# Nanobody design against an MmcQ/YjbR family DNA-binding protein

Target sequence: MDYSAVREHALGLPETREDFPFGPEARVFKVANKMFGLLSFTEWNGHTGVGRLNLKCNPTEALMLRDLFAAVIPGYHMNKTHWNSVMLDGTVPAPEIARMIDRSYGLVVKSLPRATRRGMELRWGEAALYR

Starting nanobody, numbered sequentially along the chain: EVQLLESGGGLVQPGGSLRLSCAASGRADVLEMVGWFRQAPGKGREFVATINLKSGSTYYGDSVKGRFTISRDNSKNTAYLQMNSLRAEDTAVYYCAAVTFDIDEYWSSKWYEYWGQGTQVTVSS

Backbone model:
């Protein structure tokens, strides 16, 4: 998945909006005003213009993904226990990236205040939120 | 929307105390960290303090450590900055700032998503 495909996948999730609170070079994906993804460009392995996607992740899964993929590293700028950075260099399979996006989204929705979370569950169903 | 409103600024003598409040409204219950930055005339924004709203962990800039205390009341969506032993160099506009994720670089104003309009603190004889 490249930068464009990541953007399309994230924006396809229920009630997702994009925002640029850190300036035009950092694309933030939010649900209920809470960030679940940050998409930007970076230098990686001597190449410029590589997509970097920061995603929330369960701590145990975060460590496993970093062991499996060289392009998955501790989250840039964010708490490194709960956030990974995924370099969009072609080495991480597209289904894995899509799954990581879906899981980040689901973790953030589960963390929402109960009334907000329940409202979303009633509107969309749990299967659509927690893929 | 998240909106932040600072209060409690004013004029105080050296050695005095003030307590600043930052009331969050709207979708404030999604916030994970709330902090304070300050800006004196002709200077950039300086990190003062931040608190993780879930863990209660607190972080302070070197110039205020031991004199200022950050706290929160999650039931009121309000963060507080208790400022003791105030000095002339503490004179600044104090800004509340907040974010919906746990920042690693909590001292950098670059990574805070929401900002208040500021409250003036003046320390003068």
């Amino acid at each position: 998945m490249d930068y464009s495909a990541v953007r399309e996948h994230a924006l396809g999730l229920p009630e997702t909006r994009e925002d640029f609170p850190f300036g035009p070079e950092a694309r933030v994906f939010k649900v209920a005003n809470k960030m679940f993804g940050l998409l930007s460009f970076t230098e990686w392995n001597g190449h410029t213009g590589v997509g970097r996607l920061n995603l929330k992740c369960n701590p145990t899964e975060a460590l496993m993904l970093r062991d499996l993929f060289a392009a998955v590293i501790p989250g840039y700028h964010m708490n490194k226990t709960h956030w990974n950075s995924v370099m969009l260099d072609g080495t991480v399979p597209a289904p894995e990236i899509a799954r990581m996006i879906d899981r980040s989204y689901g973790l953030v929705v589960k963390s929402l205040p109960r009334a907000t979370r329940r409202g979303m569950e009633l509107r969309w169903g749990e299967a659509a939120l927690y893929r | 929307e998240v909106q932040l409103l600072e209060s409690g600024g004013g004029l105080v003598q050296p050695g005095g105390s003030l307590r600043l409040s930052c009331a969050a409204s709207g979708r404030a219950d999604v916030l994970e960290m709330v902090g304070w930055f300050r800006q004196a005339p002709g200077k950039g924004r300086e990190f003062v303090a931040t608190i993780n709203l879930k863990s209660g962990s607190t972080y302070y800039g070197d110039s205020v450590k031991g004199r200022f205390t950050i706290s929160r009341d999650n039931s009121k969506n309000t963060a507080y900055l208790q400022m003791n032993s105030l000095r002339a160099e503490d004179t600044a506009v104090y800004y509340c700032a907040a974010v919906t994720f746990d920042i690693d670089e909590y001292w950098s104003s670059k990574w805070y998503e929401y900002w208040g309009q500021g409250t003036q603190v003046t320390v003068s004889s």

All structures and binding effects below, however plausible, were computed rather than measured.

## The CDR3 loop and its CDR1 neighbour

Round 1 combined Asp102Phe, Ile103Thr and Asp104Met. Asp102 had hydrogen-bonded to target Asn79, Ile103 had grazed target His77 and Asn79, and Asp104 had contacted target His77 and Met78 and formed a salt bridge with Lys80. Predicted binding worsened sharply. No reliable pose emerged, probably because hydrophobic side chains could not replace the aspartates' polar bonds.

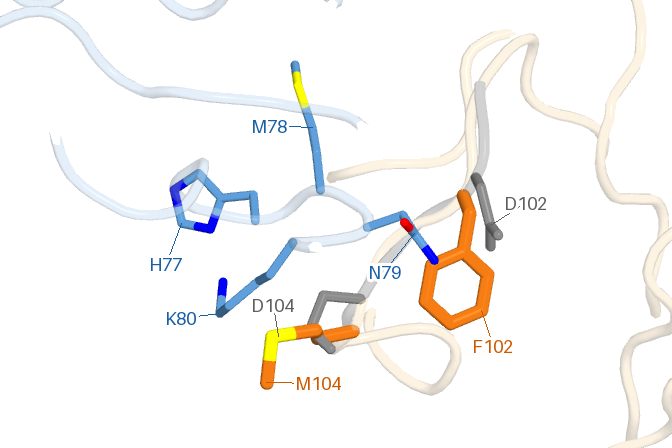
Asp102Phe and Asp104Met overlaid on the earlier pose near target Asn79 and Lys80, with old side chains gray, new ones orange and target residues blue. Dashes in these pictures mark polar contacts in a single prediction; the text follows the consensus of the predictions, so the two can differ.

Round 2 paired Asp29Phe, at a residue resting against target Pro113, with Asn52Asp, at one lacking stable contact. With both, predicted affinity held roughly steady. Phe29 still met Pro113, and Asp52 remained unengaged. Binder Asp102 gained hydrogen bonds to target His82 and Trp83, perhaps offsetting lost contacts with target Lys34 and Met35.

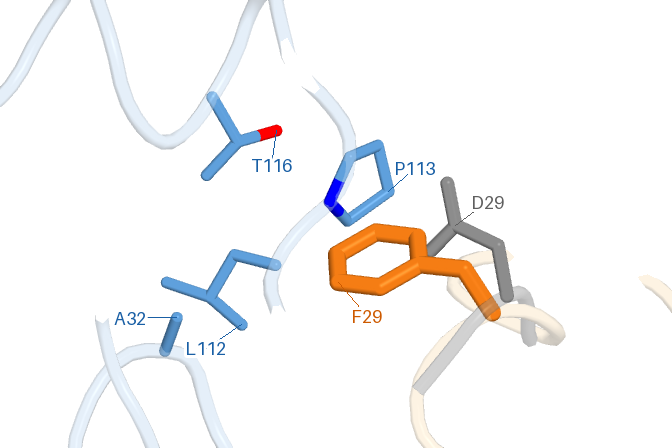
Asp29Phe beside target Leu112 and Pro113.

Round 3 introduced Phe101Leu, Asp102Arg and Glu105His. Phe101 had nestled among target Phe22, Met35, Met78 and Trp83, while Asp102 and Glu105 had hydrogen-bonded to target Asn79 and His77, respectively. The computed effect on binding was strongly negative. The variant could not be placed reliably; a smaller hydrophobic anchor and a reversed charge near target Lys80 were plausible causes.

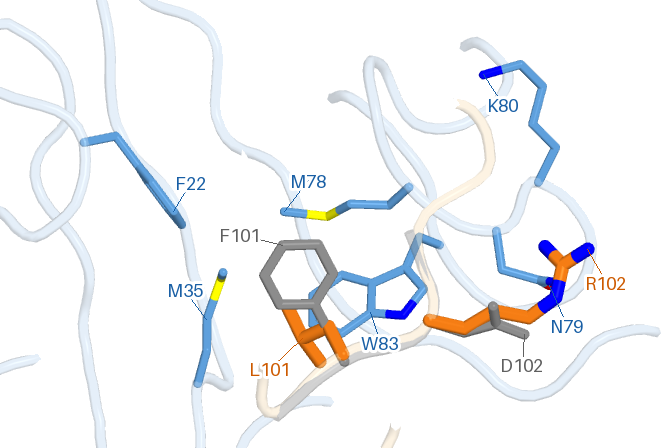
Phe101Leu and Asp102Arg overlaid on the earlier pose near target Phe22, Met35 and Asn79.

Round 4 tested Arg27Tyr and Trp111Gln. Arg27 had hydrogen-bonded to target Thr116, and Trp111 had lain against target Phe22 and His77. The modelled interaction lost much of its strength against the best design so far. Its geometry was uncertain, but glutamine probably could not cover those rings as tryptophan had.

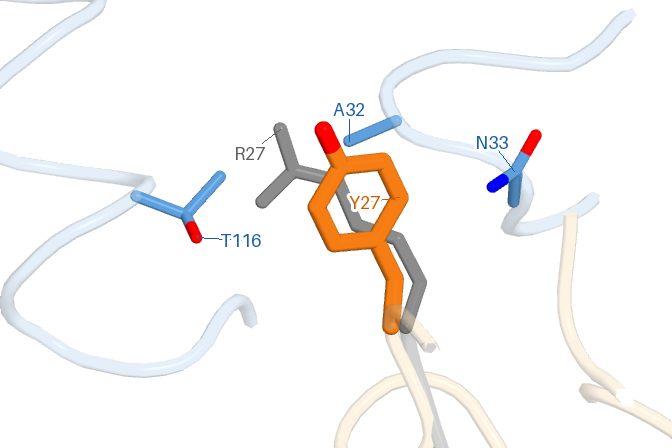
Arg27Tyr overlaid on the earlier pose near target Asn33 and Thr116.

Round 5 made Trp111Ser and Tyr112Asn, replacing the tryptophan on target Phe22 and His77 and a tyrosine that only brushed Phe22. Predicted binding worsened greatly, again without a dependable pose. Both rounds that removed Trp111 pointed to a need for its broad aromatic face, although neither changed it alone.

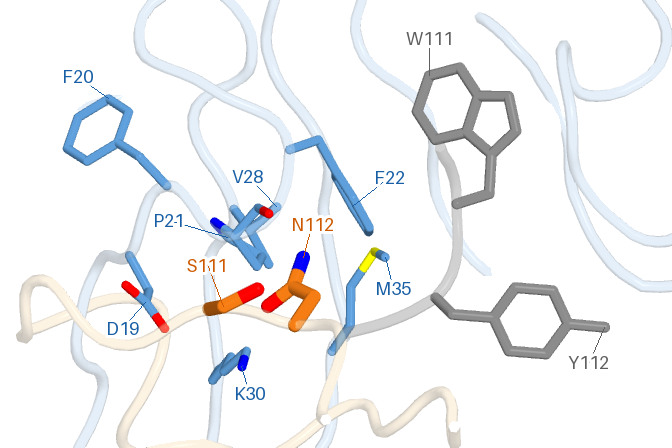
Trp111Ser and Tyr112Asn overlaid on the earlier pose near target Pro21 and Phe22.

Round 6 combined Thr100Ile and Phe101Met. Thr100 had touched target Lys34 and hydrogen-bonded to the Met35 backbone, while Phe101 had filled the hydrophobic patch around target Met35. With this pair, expected affinity fell. Ile100 touched target Lys30, Lys34 and Met35 but had no hydroxyl to offer, and Met101 missed target Trp83. Binder Tyr114 also lost its bond to target Lys30. Flexible methionine probably fitted the patch less well than a flat ring.

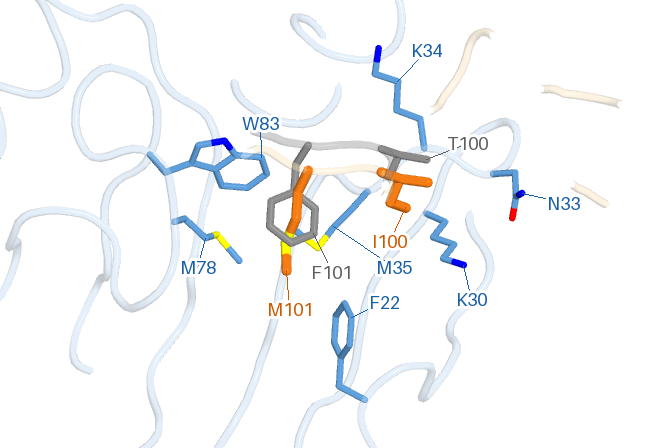
Thr100Ile and Phe101Met near target Phe22, Lys34, Met35 and Trp83.

Round 7 tried Asp104Tyr and Glu113Gln. The old residues had formed salt bridges with target Lys80 and Lys30, respectively, and Glu113 had also touched target Pro21 and Phe22. The predicted effect on binding was negative. Tyr104 kept its backbone bond to target His77 and leaned on Lys80, while Gln113 retained only Phe22. Neutral side chains seemed poor substitutes for acids facing lysines.

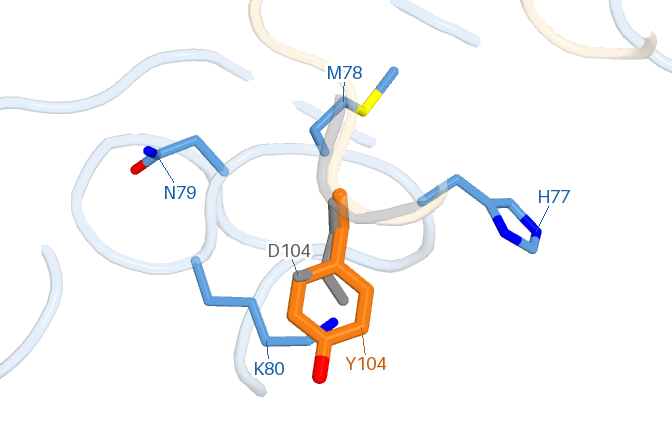
Asp104Tyr beside target His77, Met78 and Lys80.

Round 8 brought together Asp29Phe, Thr100Ser and Ile103Thr. Asp29 had touched target Pro113, Thr100 had engaged target Lys34 and Met35, and Ile103 had skimmed target His77 and Asn79. The modelled interaction gained greatly in strength, and this became the best design so far. Phe29 lay on Pro113, Ser100 made only slight contact, and Thr103 hydrogen-bonded to the His77 backbone as binder Asp104 lost its own bond there. The new hydroxyl may have helped, but no mutation was isolated, and the contacts did not explain so large a gain.

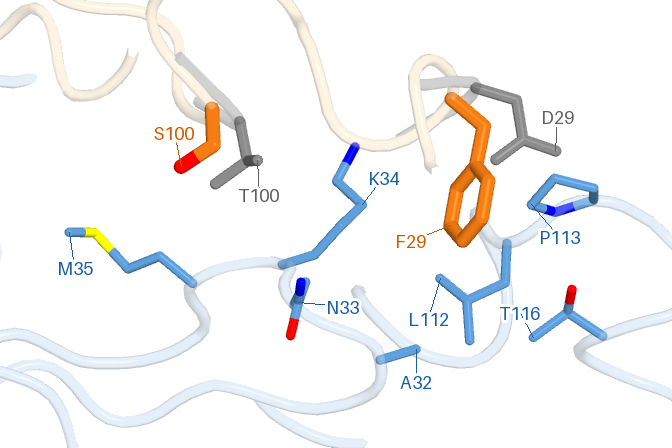
Asp29Phe and Thr100Ser near target Lys34, Met35 and Pro113.

## The target's lysines and the Pro113 edge

Round 9 added Val30Ile, Glu32Gln and Asp104Glu to that design. Val30 had touched target Asn33 and Lys34, while Glu32 and Asp104 had paired with target Lys34 and Lys80, respectively. Predicted binding worsened severely. Ile30 and Gln32 both lost Lys34, whereas Glu104 kept its salt bridge and added contacts. Releasing Lys34 was the likeliest cost, though the longer Glu104 might also have strained the loop.

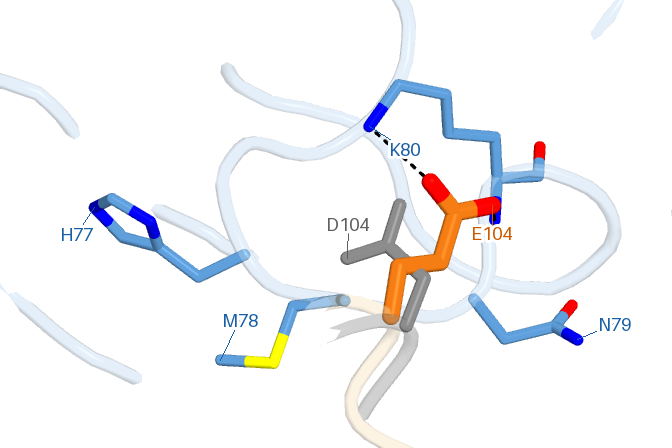
Asp104Glu beside target Asn79 and Lys80.

Round 10 tested Phe29Trp, Val30Ser and Tyr114Phe. Phe29 had rested on target Pro113 and Val30 on target Asn33 and Lys34, while Tyr114 had scarcely reached target Lys30. With these mutations, computed affinity fell. Trp29 spread onto target Ala32, Lys34 and Leu112, Ser30 kept the same neighbours, and Phe114 grazed Asn33. The contacts gave no clear reason for the decline.

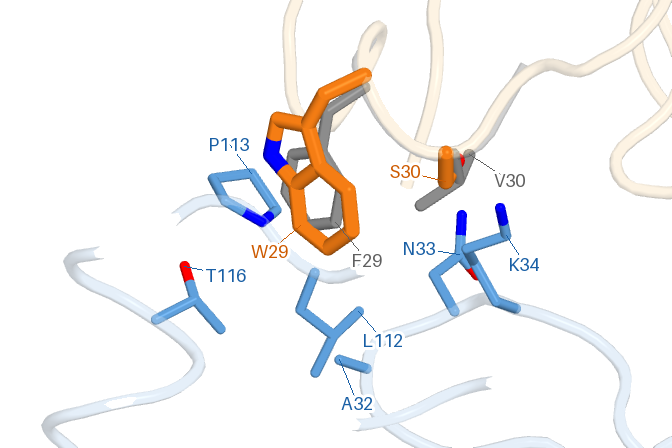
Phe29Trp and Val30Ser near target Asn33, Lys34 and Pro113.

Round 11 paired Arg27Leu with Phe29Leu. Arg27 by then only brushed target Ala32 and Asn33, and Phe29 lay on target Pro113. The expected effect on binding was negative. Yet Leu27 settled against Ala32 and Asn33, Leu29 kept Pro113, and binder Glu32 gained a salt bridge with target Lys56. Aromatic rings often stack well on proline, so losing the ring may have outweighed these additions.

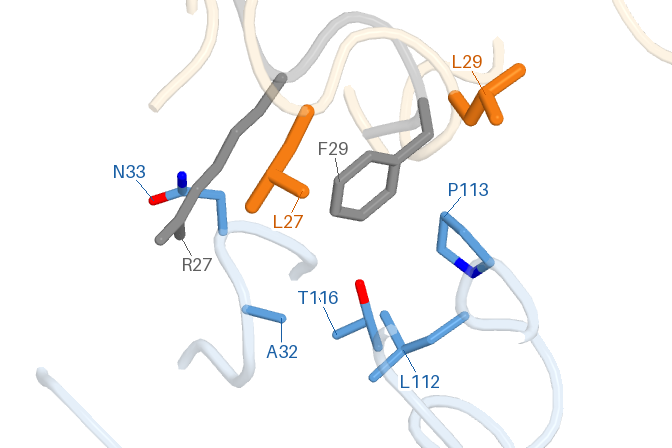
Arg27Leu and Phe29Leu near target Ala32, Asn33 and Pro113.

Round 12 shortened two side chains through Glu105Thr and Glu113Asp. Glu105 had hydrogen-bonded to target His77, while Glu113 had touched target Pro21 and paired with Lys30. The modelled interaction was far weaker than that of the best design so far. Thr105 preserved the His77 contacts, but Asp113 lost both partners and touched target Phe22 instead. Aspartate was probably too short to reach Lys30.

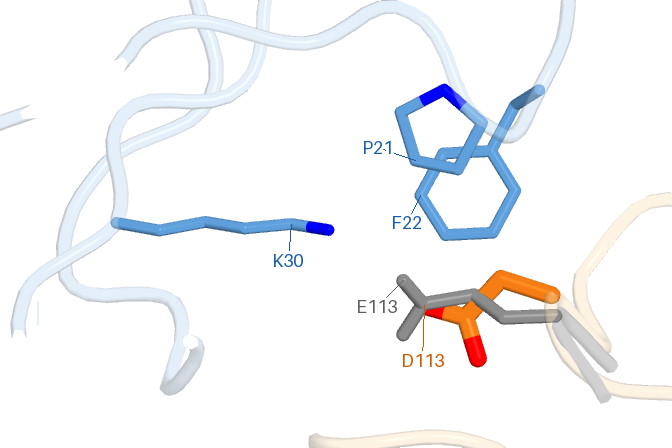
Glu113Asp near target Pro21, Phe22 and Lys30.

Round 13 combined Ala28Thr, at a residue without lasting target contact, and Glu32Asp, at the acid paired with target Lys34. Predicted binding improved, and both mutations were carried forward. Thr28 remained unengaged, and Asp32 kept the salt bridge. Binder Val30 exchanged packing on Lys34 for a backbone hydrogen bond, and binder Asp104 regained its backbone bond to target His77. The shorter acid may have seated the loops better, although Thr28 could have contributed indirectly.

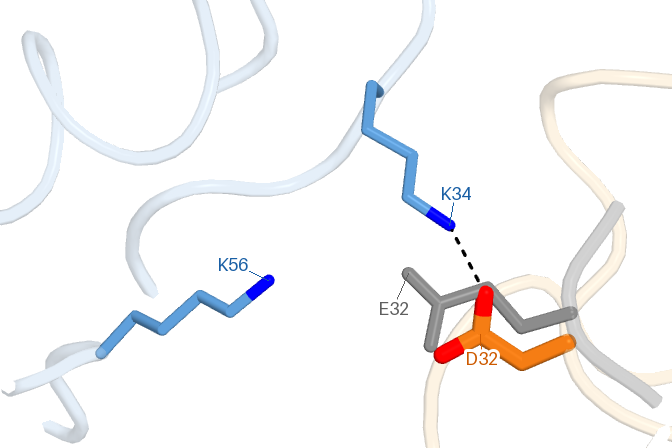
Glu32Asp near target Lys34 and Lys56.

## The surface from Lys34 to Asn79

Round 14 introduced Phe29Gly, Asp32Gly and Asp102Asn, at residues that had engaged target Pro113, Lys34 and Asn79, respectively. With this set, predicted affinity fell steeply. No trustworthy pose was found. The glycines removed a ring and a salt-bridge partner and probably loosened CDR1, so the cost of the milder Asp102Asn remained unknown.

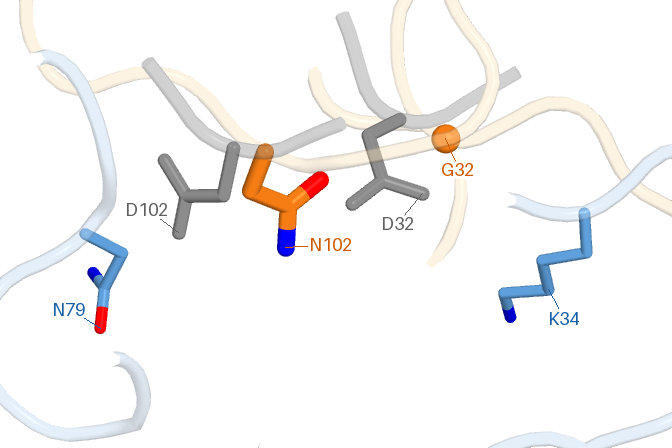
Asp32Gly and Asp102Asn with target Lys34 and Asn79.

Round 15 tried Ser100Thr and Phe101Val. Ser100 had made a backbone hydrogen bond with target Lys34, and Phe101 had contacted target Phe22, Met35 and Met78. The computed effect on binding was negative. Thr100 only grazed Lys34, Val101 fell short of Met78, and binder Asp102 lost a hydrogen bond to target Asn79. Valine probably underfilled the patch, and branching at position 100 may have disturbed the backbone.

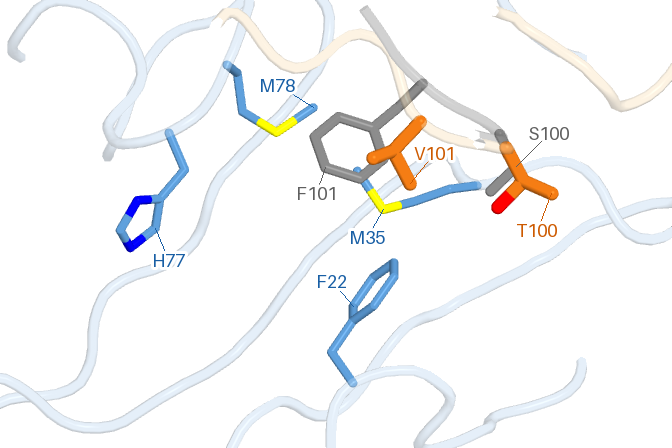
Ser100Thr and Phe101Val near target Phe22, Met35 and Met78.

Round 16 combined Phe29Tyr, Val30Ala and Glu105Lys. Phe29 had touched target Pro113, Val30 had engaged target Asn33 and Lys34, and Glu105 had hydrogen-bonded to target His77. The modelled interaction lost a great deal of strength. Tyr29 added a hydrogen bond to the target's Ala32 backbone, but Ala30 lost the backbone bond to Lys34, and Lys105 touched His77 without bonding. Those losses, and a positive charge facing a lysine-rich surface, were plausible causes.

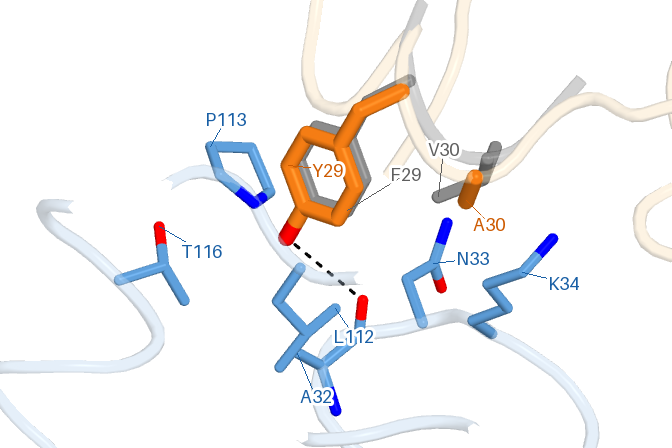
Phe29Tyr and Val30Ala near target Ala32, Lys34 and Pro113.

## What the target wanted from a binder

The best design overall came from round 13 and carried Ala28Thr, Asp29Phe, Glu32Asp, Thr100Ser and Ile103Thr. It had a confidently modelled interface and was predicted to bind far better than the starting nanobody.

Final sequence: EVQLLESGGGLVQPGGSLRLSCAASGRTFVLDMVGWFRQAPGKGREFVATINLKSGSTYYGDSVKGRFTISRDNSKNTAYLQMNSLRAEDTAVYYCAAVSFDTDEYWSSKWYEYWGQGTQVTVSS

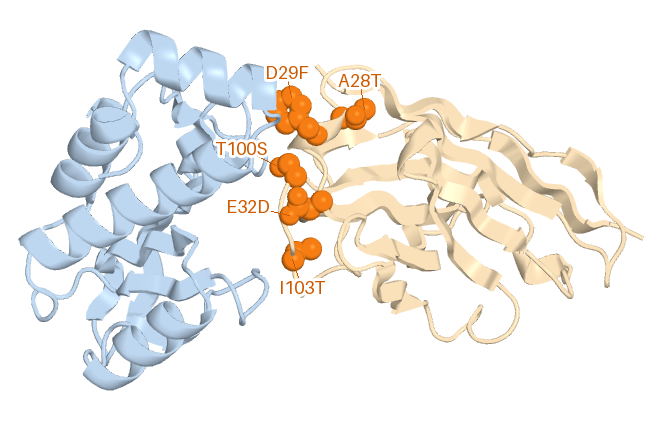
The final complex, with the target pale blue, the binder pale orange and side chains differing from the start as orange spheres.

Because mutations always came in groups, the preferences at single positions remained inferences. The predictions favoured aromatic anchors: binder Phe101 on target Phe22, Met35 and Met78, and binder Trp111 on target Phe22 and His77. At the edge, binder Phe29 suited target Pro113, though it brought no gain in round 2.

They also favoured acids of the right length opposite the target's lysines: binder Asp32 for Lys34, Asp104 for Lys80 and Glu113 for Lys30. Polar bonds completed the interface, from binder Asp102 to target Asn79, from binder Thr103 and Glu105 to target His77, and from the backbones of binder Val30 and the small Ser100 to target Lys34.

The changes to avoid, on these predictions, were shrinking the aromatic anchors, neutralising or reversing the acids, and shortening binder Glu113. Extra contacts alone were no guarantee of stronger predicted binding.